User: The target is small ribosomal subunit protein uS17 from Clostridium botulinum.

Target sequence: MERTLRKKRTGRVVSDKMDKTVVVAVETKVRHPLYGKTINKTTKFKVHDEKNEAKINDRVLIMETRPLSKDKRWRLVEIVEKAK

Starting antibody Fv, numbered sequentially along each chain: VH: QITLKESGPTLVKPTQTLTLTCTVSGFSLTSYDVNWIRQPPGKALEWLGVIKKGGRPHYNAAFMSRLTITKDNSKNQVVLTMNNMDPVDTATYYCARESEDDGTYFLDYWGQGTLVTVSS VL: DIQMTQSPSSLSASVGDRVTITCKASQDLYFNVAWYQQKPGKAPKLLIYDASKRYTGVPDRFSGSGYGTDFTFTISSLQPEDIATYFCQQTASRSWTFGQGTKLEIK

Predicted starting complex, target first:
Amino acid sequence: MERTLRKKRTGRVVSDKMDKTVVVAVETKVRHPLYGKTINKTTKFKVHDEKNEAKINDRVLIMETRPLSKDKRWRLVEIVEKAK
Amino acid sequence: QITLKESGPTLVKPTQTLTLTCTVSGFSLTSYDVNWIRQPPGKALEWLGVIKKGGRPHYNAAFMSRLTITKDNSKNQVVLTMNNMDPVDTATYYCARESEDDGTYFLDYWGQGTLVTVSS
Amino acid sequence: DIQMTQSPSSLSASVGDRVTITCKASQDLYFNVAWYQQKPGKAPKLLIYDASKRYTGVPDRFSGSGYGTDFTFTISSLQPEDIATYFCQQTASRSWTFGQGTKLEIK
Repeated sequence: MERTLRKKRTGRVVSDKMDKTVVVAVETKVRHPLYGKTINKTTKFKVHDEKNEAKINDRVLIMETRPLSKDKRWRLVEIVEKAK
Repeated sequence: QITLKESGPTLVKPTQTLTLTCTVSGFSLTSYDVNWIRQPPGKALEWLGVIKKGGRPHYNAAFMSRLTITKDNSKNQVVLTMNNMDPVDTATYYCARESEDDGTYFLDYWGQGTLVTVSS
Repeated sequence: DIQMTQSPSSLSASVGDRVTITCKASQDLYFNVAWYQQKPGKAPKLLIYDASKRYTGVPDRFSGSGYGTDFTFTISSLQPEDIATYFCQQTASRSWTFGQGTKLEIK
């Protein structure tokens, strides 16, 4: 049995305008010593969505995959929480 | 210098088919998506559809039944065909280049537009 | 479709005034809003994308802000050449939709 070490992330869909592709924003929380408050660091990923299932504001689980195109190295695993 | 220019008939009769050609220069149709947008006189802009750099079109659902967008990469031409024109389709028609910055999209270059009047 | 509601529909201001135009979206857009200037008889010109990023060559007096559903476009010091209609666009979801526009006139 082949074992794959693929990174997984949870994020929010911020764009669904492309066919079979969503843009997902993934936030990492960081505490700033000077401010004393948690601040967010956000990275955007282009995510393959073969069935066009994800919509803007859905929360999704994504997984790292082989490059599907120049900018697309992630795929949709599941919709964790639908918007609204 | 990046340019887009719409050309085609300026007057069509109701029920006729409109064909507009967008001729581009200064960029490759294999590298950028090109969109069609129209503006009825005195009204808001309406997005009609896009032809993607890979050749696949996508259409606004409101126009999907009578709209076709194609391209010829070697001729630098994008072609809009809209069937069964009606006087309410009177508008200025634009083609525009789509660009991207870190997962955000925008229309950075537009053609001058061509007014199409649909009248008996 | 995502509705973009612009306010005001028109406004009149003097040279040097600060001008503010707002767009309200029917859904959360994150930062996915662009702003365009359209002078009479001409094609729209991109000014702002991603809510706040100025496009190349756009003067510093033009700015944008906002997040989620509420977006603002500002001209910090109105110039005579800024007479135009301004409108927002959501860029988050297909089909792309535009605000109805704000006609700006100089007193």

Reply: All structures and binding effects discussed here are computed predictions, not experimental measurements.

User: What does heavy-chain T104L do to the starting design?

Reply: It brings a large predicted loss, so the start remains the baseline. Heavy-chain Thr104, in CDR-H3, only grazes target Lys44, and with leucine there the complex cannot be modelled reliably. So slight a contact does not explain the loss.

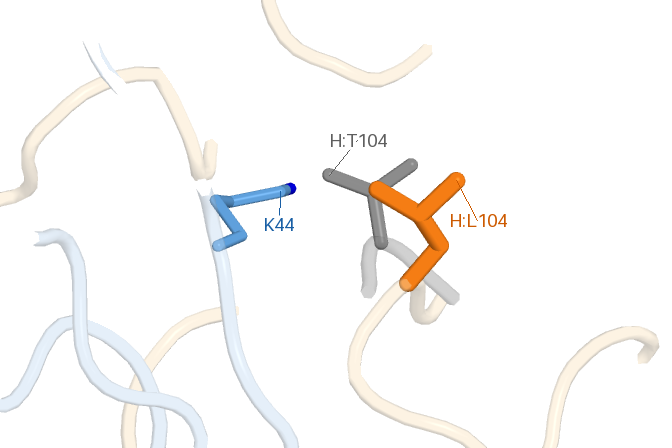
Heavy-chain T104L beside target Lys44, with the old side chain in gray, the new one in orange and the target in blue. In every panel, a dashed line is a polar contact in that particular model; the discussion ignores those that don't recur across predictions.

User: What about heavy-chain Y105F?

Reply: This mutant is predicted to strengthen binding and becomes the baseline. The CDR-H3 ring rests against target Lys17 and Met18 with or without its hydroxyl, suggesting that the ring is what counts. Elsewhere, light-chain Arg94 gains hydrogen bonds to target Asp16 and Asn52, and heavy-chain Glu100 no longer sits near the like-charged target Asp71.

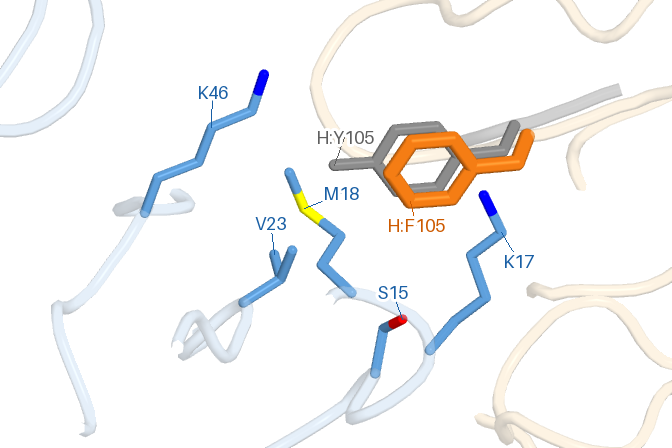
Heavy-chain Y105F among target residues including Lys17 and Met18.

User: How does light-chain R94K compare with that baseline?

Reply: It is predicted to weaken binding sharply. In CDR-L3, Arg94 hydrogen-bonds with target Asp16 and Asn52 and lies against target Lys17, whereas the lysine mutant has no dependable placement. Keeping the positive charge is apparently not enough in this baseline.

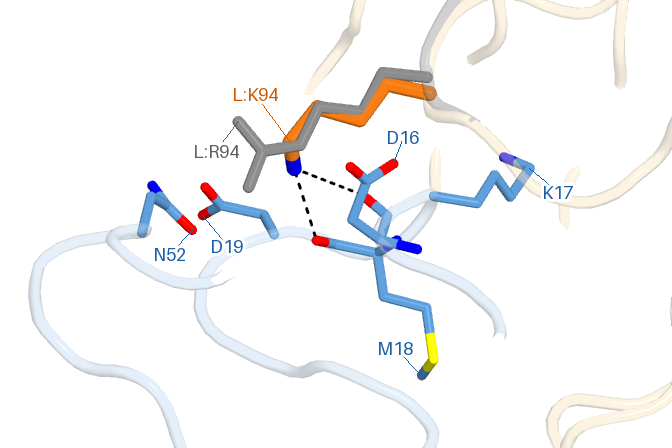
Light-chain R94K with target Asp16, Lys17, Met18 and Asn52.

User: And light-chain N32I?

Reply: That is a predicted loss, so asparagine stays. Asn32 of CDR-L1 hydrogen-bonds to the backbone of target Val14, while isoleucine, with no polar side-chain group, merely brushes that residue. Light-chain Ser93 also loses its hydrogen bond to target Asp16. A new salt bridge between light-chain Asp50 and target Lys44 seems insufficient to compensate.

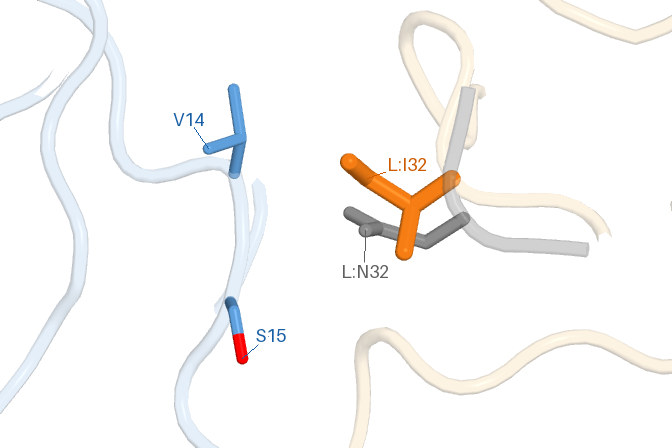
Light-chain N32I next to target Val14 and Ser15.

User: What happens with heavy-chain G103Y + light-chain R94H?

Reply: The pair gives a large predicted loss and is dropped. Gly103 of CDR-H3 lightly touches target Val23 and Lys44, and the mutant has no trustworthy bound structure. Tyrosine may crowd that spot, or histidine may fall short of the arginine's partners, target Asp16 and Asn52. The two effects cannot be separated here.

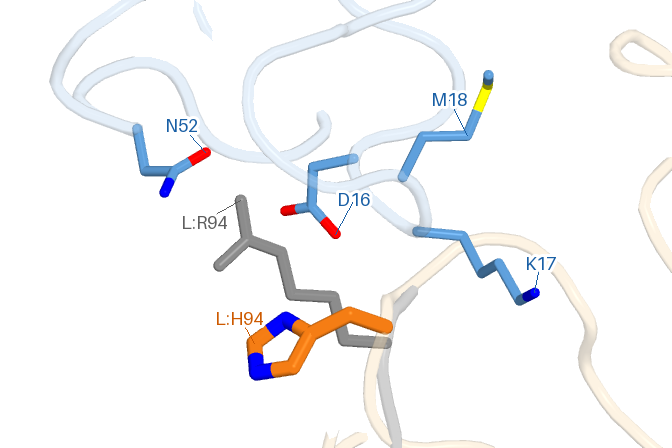
Light-chain R94H with target Asp16, Lys17, Met18 and Asn52.

User: How about heavy-chain D102S + light-chain Y30M?

Reply: Together they are predicted to weaken binding greatly. In the baseline, Asp102 of CDR-H3 hydrogen-bonds through its backbone to target Lys44, and Tyr30 of CDR-L1 leans on target Val14. The mutant's contacts are uncertain. Flexible methionine may replace a flat ring poorly, but either mutation could be responsible.

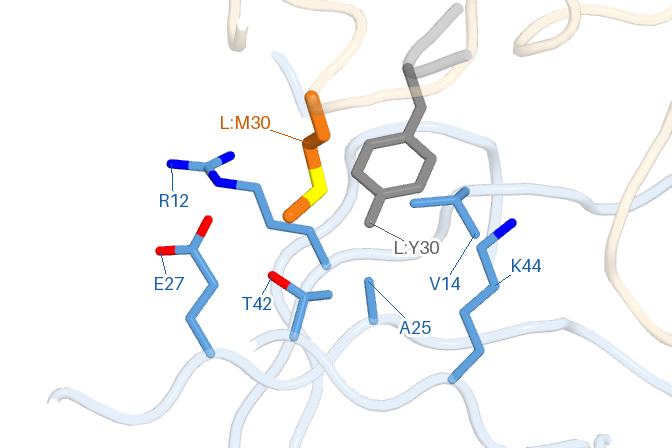
Light-chain Y30M near target Val14, Ala25 and Lys44.

User: What does light-chain R94A do?

Reply: The predicted loss is large, and the baseline stands. No reliable complex emerges, plausibly because a methyl group can neither reproduce the arginine's side-chain hydrogen bonds nor cover as much of target Lys17.

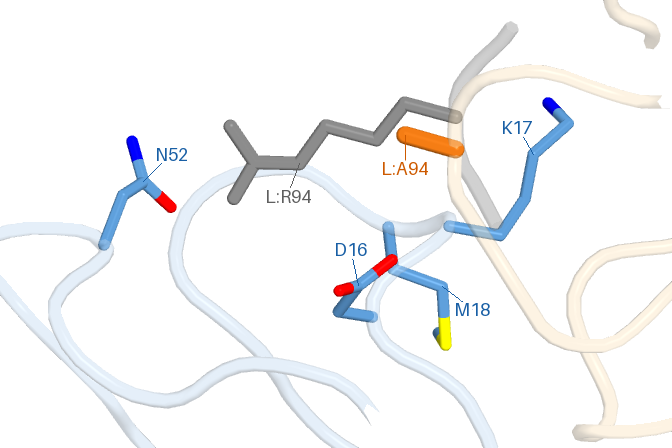
Light-chain R94A with target Asp16, Lys17, Met18 and Asn52.

User: And light-chain N32D?

Reply: It is predicted to weaken binding severely, leaving the bound arrangement unresolved. Aspartate has nearly the shape of asparagine but, like isoleucine, lacks a side-chain hydrogen-bond donor. Both results fit the idea that the backbone of target Val14 needs one, and the added charge may cost more still.

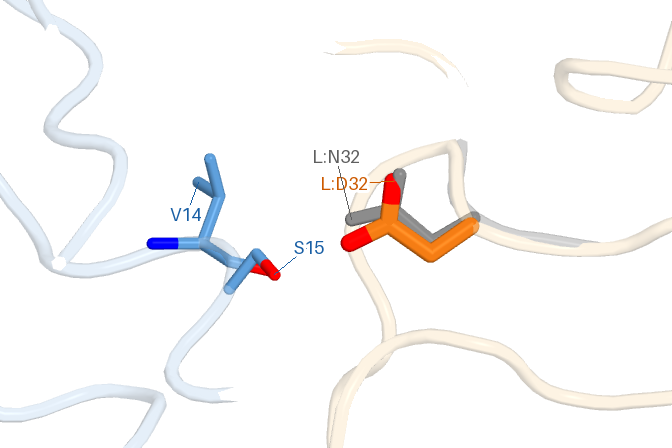
Light-chain N32D laid onto the baseline's pose, beside target Val14 and Ser15.

User: What comes of heavy-chain D102T + light-chain S93L?

Reply: A large predicted loss follows, and neither is kept. Ser93 of CDR-L3 hydrogen-bonds to target Asp16 and sits against target Ile56. Leucine adds bulk and removes the hydroxyl, while threonine might disturb the CDR-H3 backbone where it meets target Lys44. With no credible model of the complex, the cause stays open.

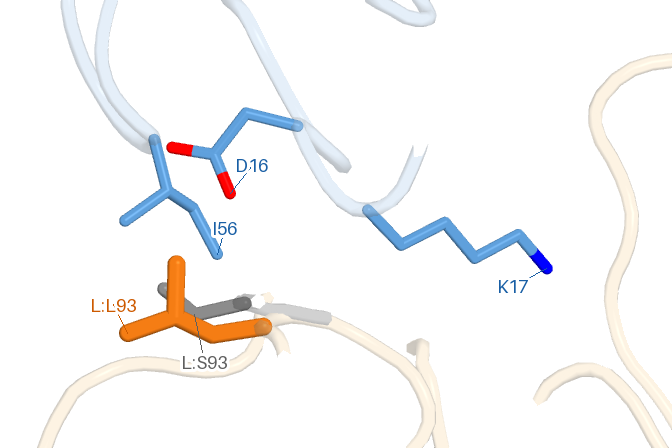
Light-chain S93L with target Asp16, Lys17 and Ile56.

User: What about heavy-chain G103F?

Reply: This mutation is predicted to weaken binding markedly. Glycine only skims target Val23 and Lys44, and the phenylalanine mutant cannot be placed with confidence. As with the earlier tyrosine, the loop may lack room for a ring or need glycine's flexibility.

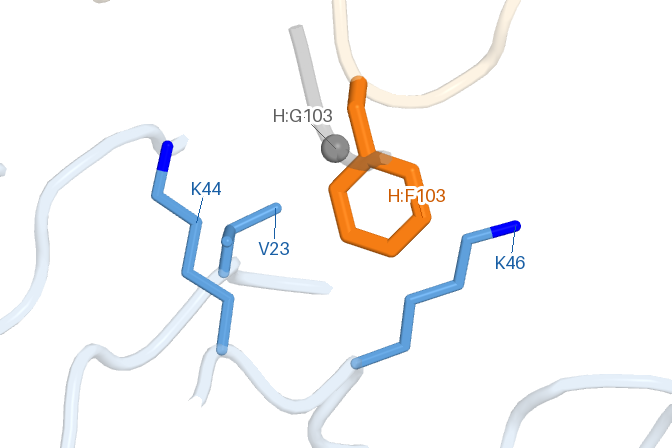
Heavy-chain G103F near target Val23, Lys44 and Lys46.

User: How does light-chain Y30D + R94K fare?

Reply: It shows a large predicted loss, with no settled binding mode. Aspartate puts a charge where a ring covered the hydrophobic target Val14, which looks unfavorable. However, R94K alone already does badly in this baseline, so the cost of Y30D is unknown.

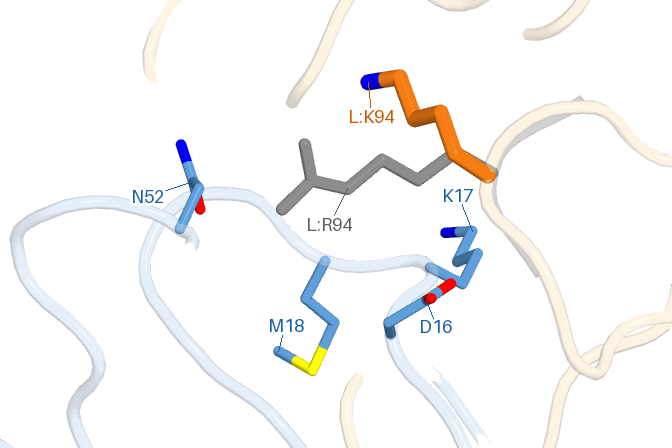
Light-chain R94K laid onto the baseline's pose, with target Asp16, Lys17, Met18 and Asn52.

User: And light-chain A92W?

Reply: The result is a steep predicted loss, so alanine stays. The backbone of Ala92, in CDR-L3, hydrogen-bonds with target Ser15, Asp16 and Lys17. Such a close approach probably leaves no space for tryptophan, although the mutant's structure is too uncertain to show this.

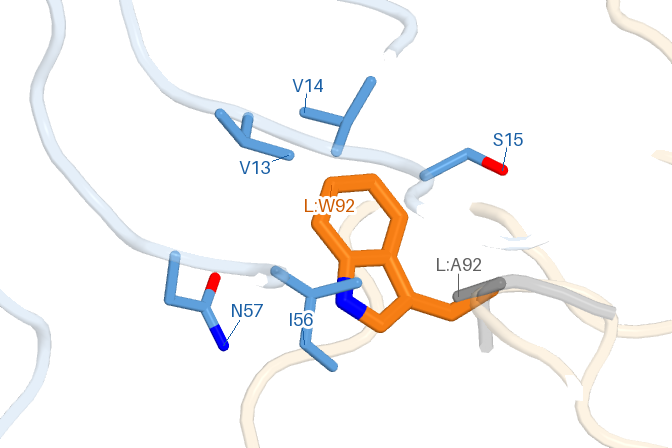
Light-chain A92W laid onto the baseline's pose, near target Val14, Ser15 and Ile56.

User: What does light-chain W96F do?

Reply: It yields a predicted gain and joins heavy-chain Y105F in the baseline. The smaller CDR-L3 ring still lies against target Lys17. Heavy-chain Lys52 gains a hydrogen bond to the backbone of that same residue, while light-chain Ser93 loses its bond to target Asp16. Less bulk may let the target loop settle better between the two chains.

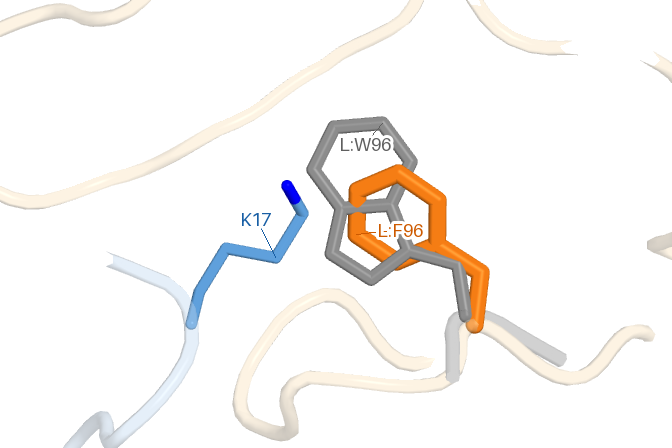
Light-chain W96F beside target Lys17.

User: How about heavy-chain D33E + light-chain A92T?

Reply: They are predicted to weaken binding substantially and are set aside. Asp33 of CDR-H1 forms a salt bridge with target Lys17, and light-chain Ala92 pairs with the target backbone. The mutant gives no dependable contacts to compare. Longer glutamate could misalign the bridge, or branched threonine could crowd the pairing.

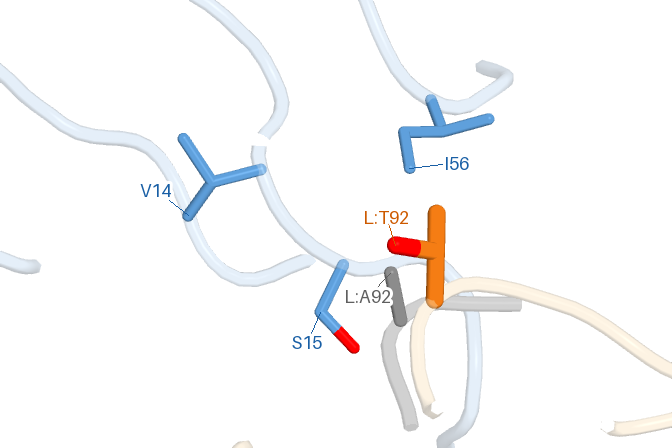
Light-chain A92T laid onto the baseline's pose, near target Val14, Ser15 and Ile56.

User: What happens with heavy-chain K52Y + light-chain R94K?

Reply: This pair is predicted to strengthen binding and becomes the baseline. In CDR-H2, Lys52 holds a positive charge close to target Lys17. Tyrosine removes that repulsion, keeps the hydrogen bond to the backbone there and the contact with target Asp19, and adds packing against target Met18. Light-chain Lys94 retains hydrogen bonds to target Asp16 and Asn52 and also reaches the backbone of target Met18.

Since R94K alone gives a large predicted loss in the earlier baseline, its effect seems to depend on its surroundings, perhaps heavy-chain Tyr52 or light-chain Phe96. No mutant isolates K52Y, so the credit belongs to the pair.

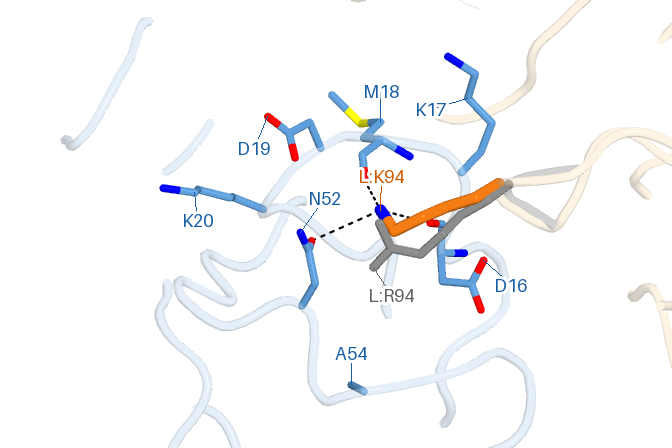
Light-chain R94K among target residues including Asp16, Lys17, Met18 and Asn52.

User: Which design ranks best overall?

Reply: The one carrying heavy-chain K52Y + Y105F and light-chain R94K + W96F, a large predicted gain over the start.

Its sequence: VH: QITLKESGPTLVKPTQTLTLTCTVSGFSLTSYDVNWIRQPPGKALEWLGVIYKGGRPHYNAAFMSRLTITKDNSKNQVVLTMNNMDPVDTATYYCARESEDDGTFFLDYWGQGTLVTVSS VL: DIQMTQSPSSLSASVGDRVTITCKASQDLYFNVAWYQQKPGKAPKLLIYDASKRYTGVPDRFSGSGYGTDFTFTISSLQPEDIATYFCQQTASKSFTFGQGTKLEIK

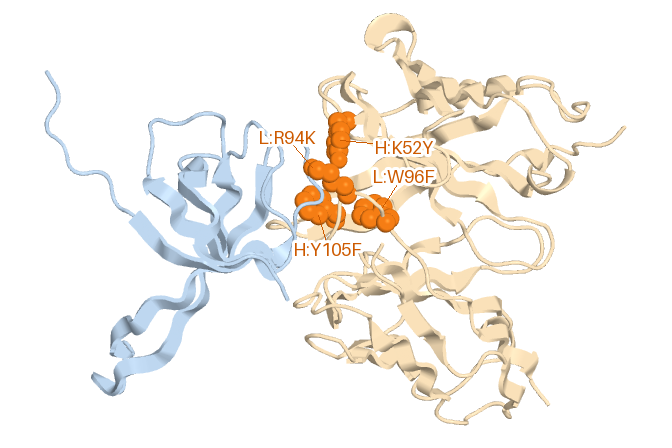
The whole final complex, with the target in pale blue, the binder in pale orange and side chains that differ from the start as orange spheres.

User: What does this target want from a binder?

Reply: The predictions favor a close fit around the target loop from Asp16 to Asp19, especially Lys17. Heavy-chain Asp33 and Glu98 meet that lysine's charge, while heavy-chain Phe105 and light-chain Phe96 press against it. Heavy-chain Tyr52 and light-chain Lys94, favored as a pair, hydrogen-bond to the loop's backbone. Light-chain position 94 appears to need a long, positive hydrogen-bond donor, with the choice depending on its neighbors.

Alongside, the models favor a small light-chain Ala92 for backbone pairing, and the amide of light-chain Asn32 and probably the ring of light-chain Tyr30 at target Val14. Heavy-chain Arg56 and Glu100 form salt bridges with target Asp19 and Lys46, though no mutant tests them.

The predictions argue against bulk at heavy-chain Gly103 or light-chain Ala92, leucine at heavy-chain Thr104, and losing the donor at light-chain Asn32. Even a conservative mutation is best judged in the design that will carry it.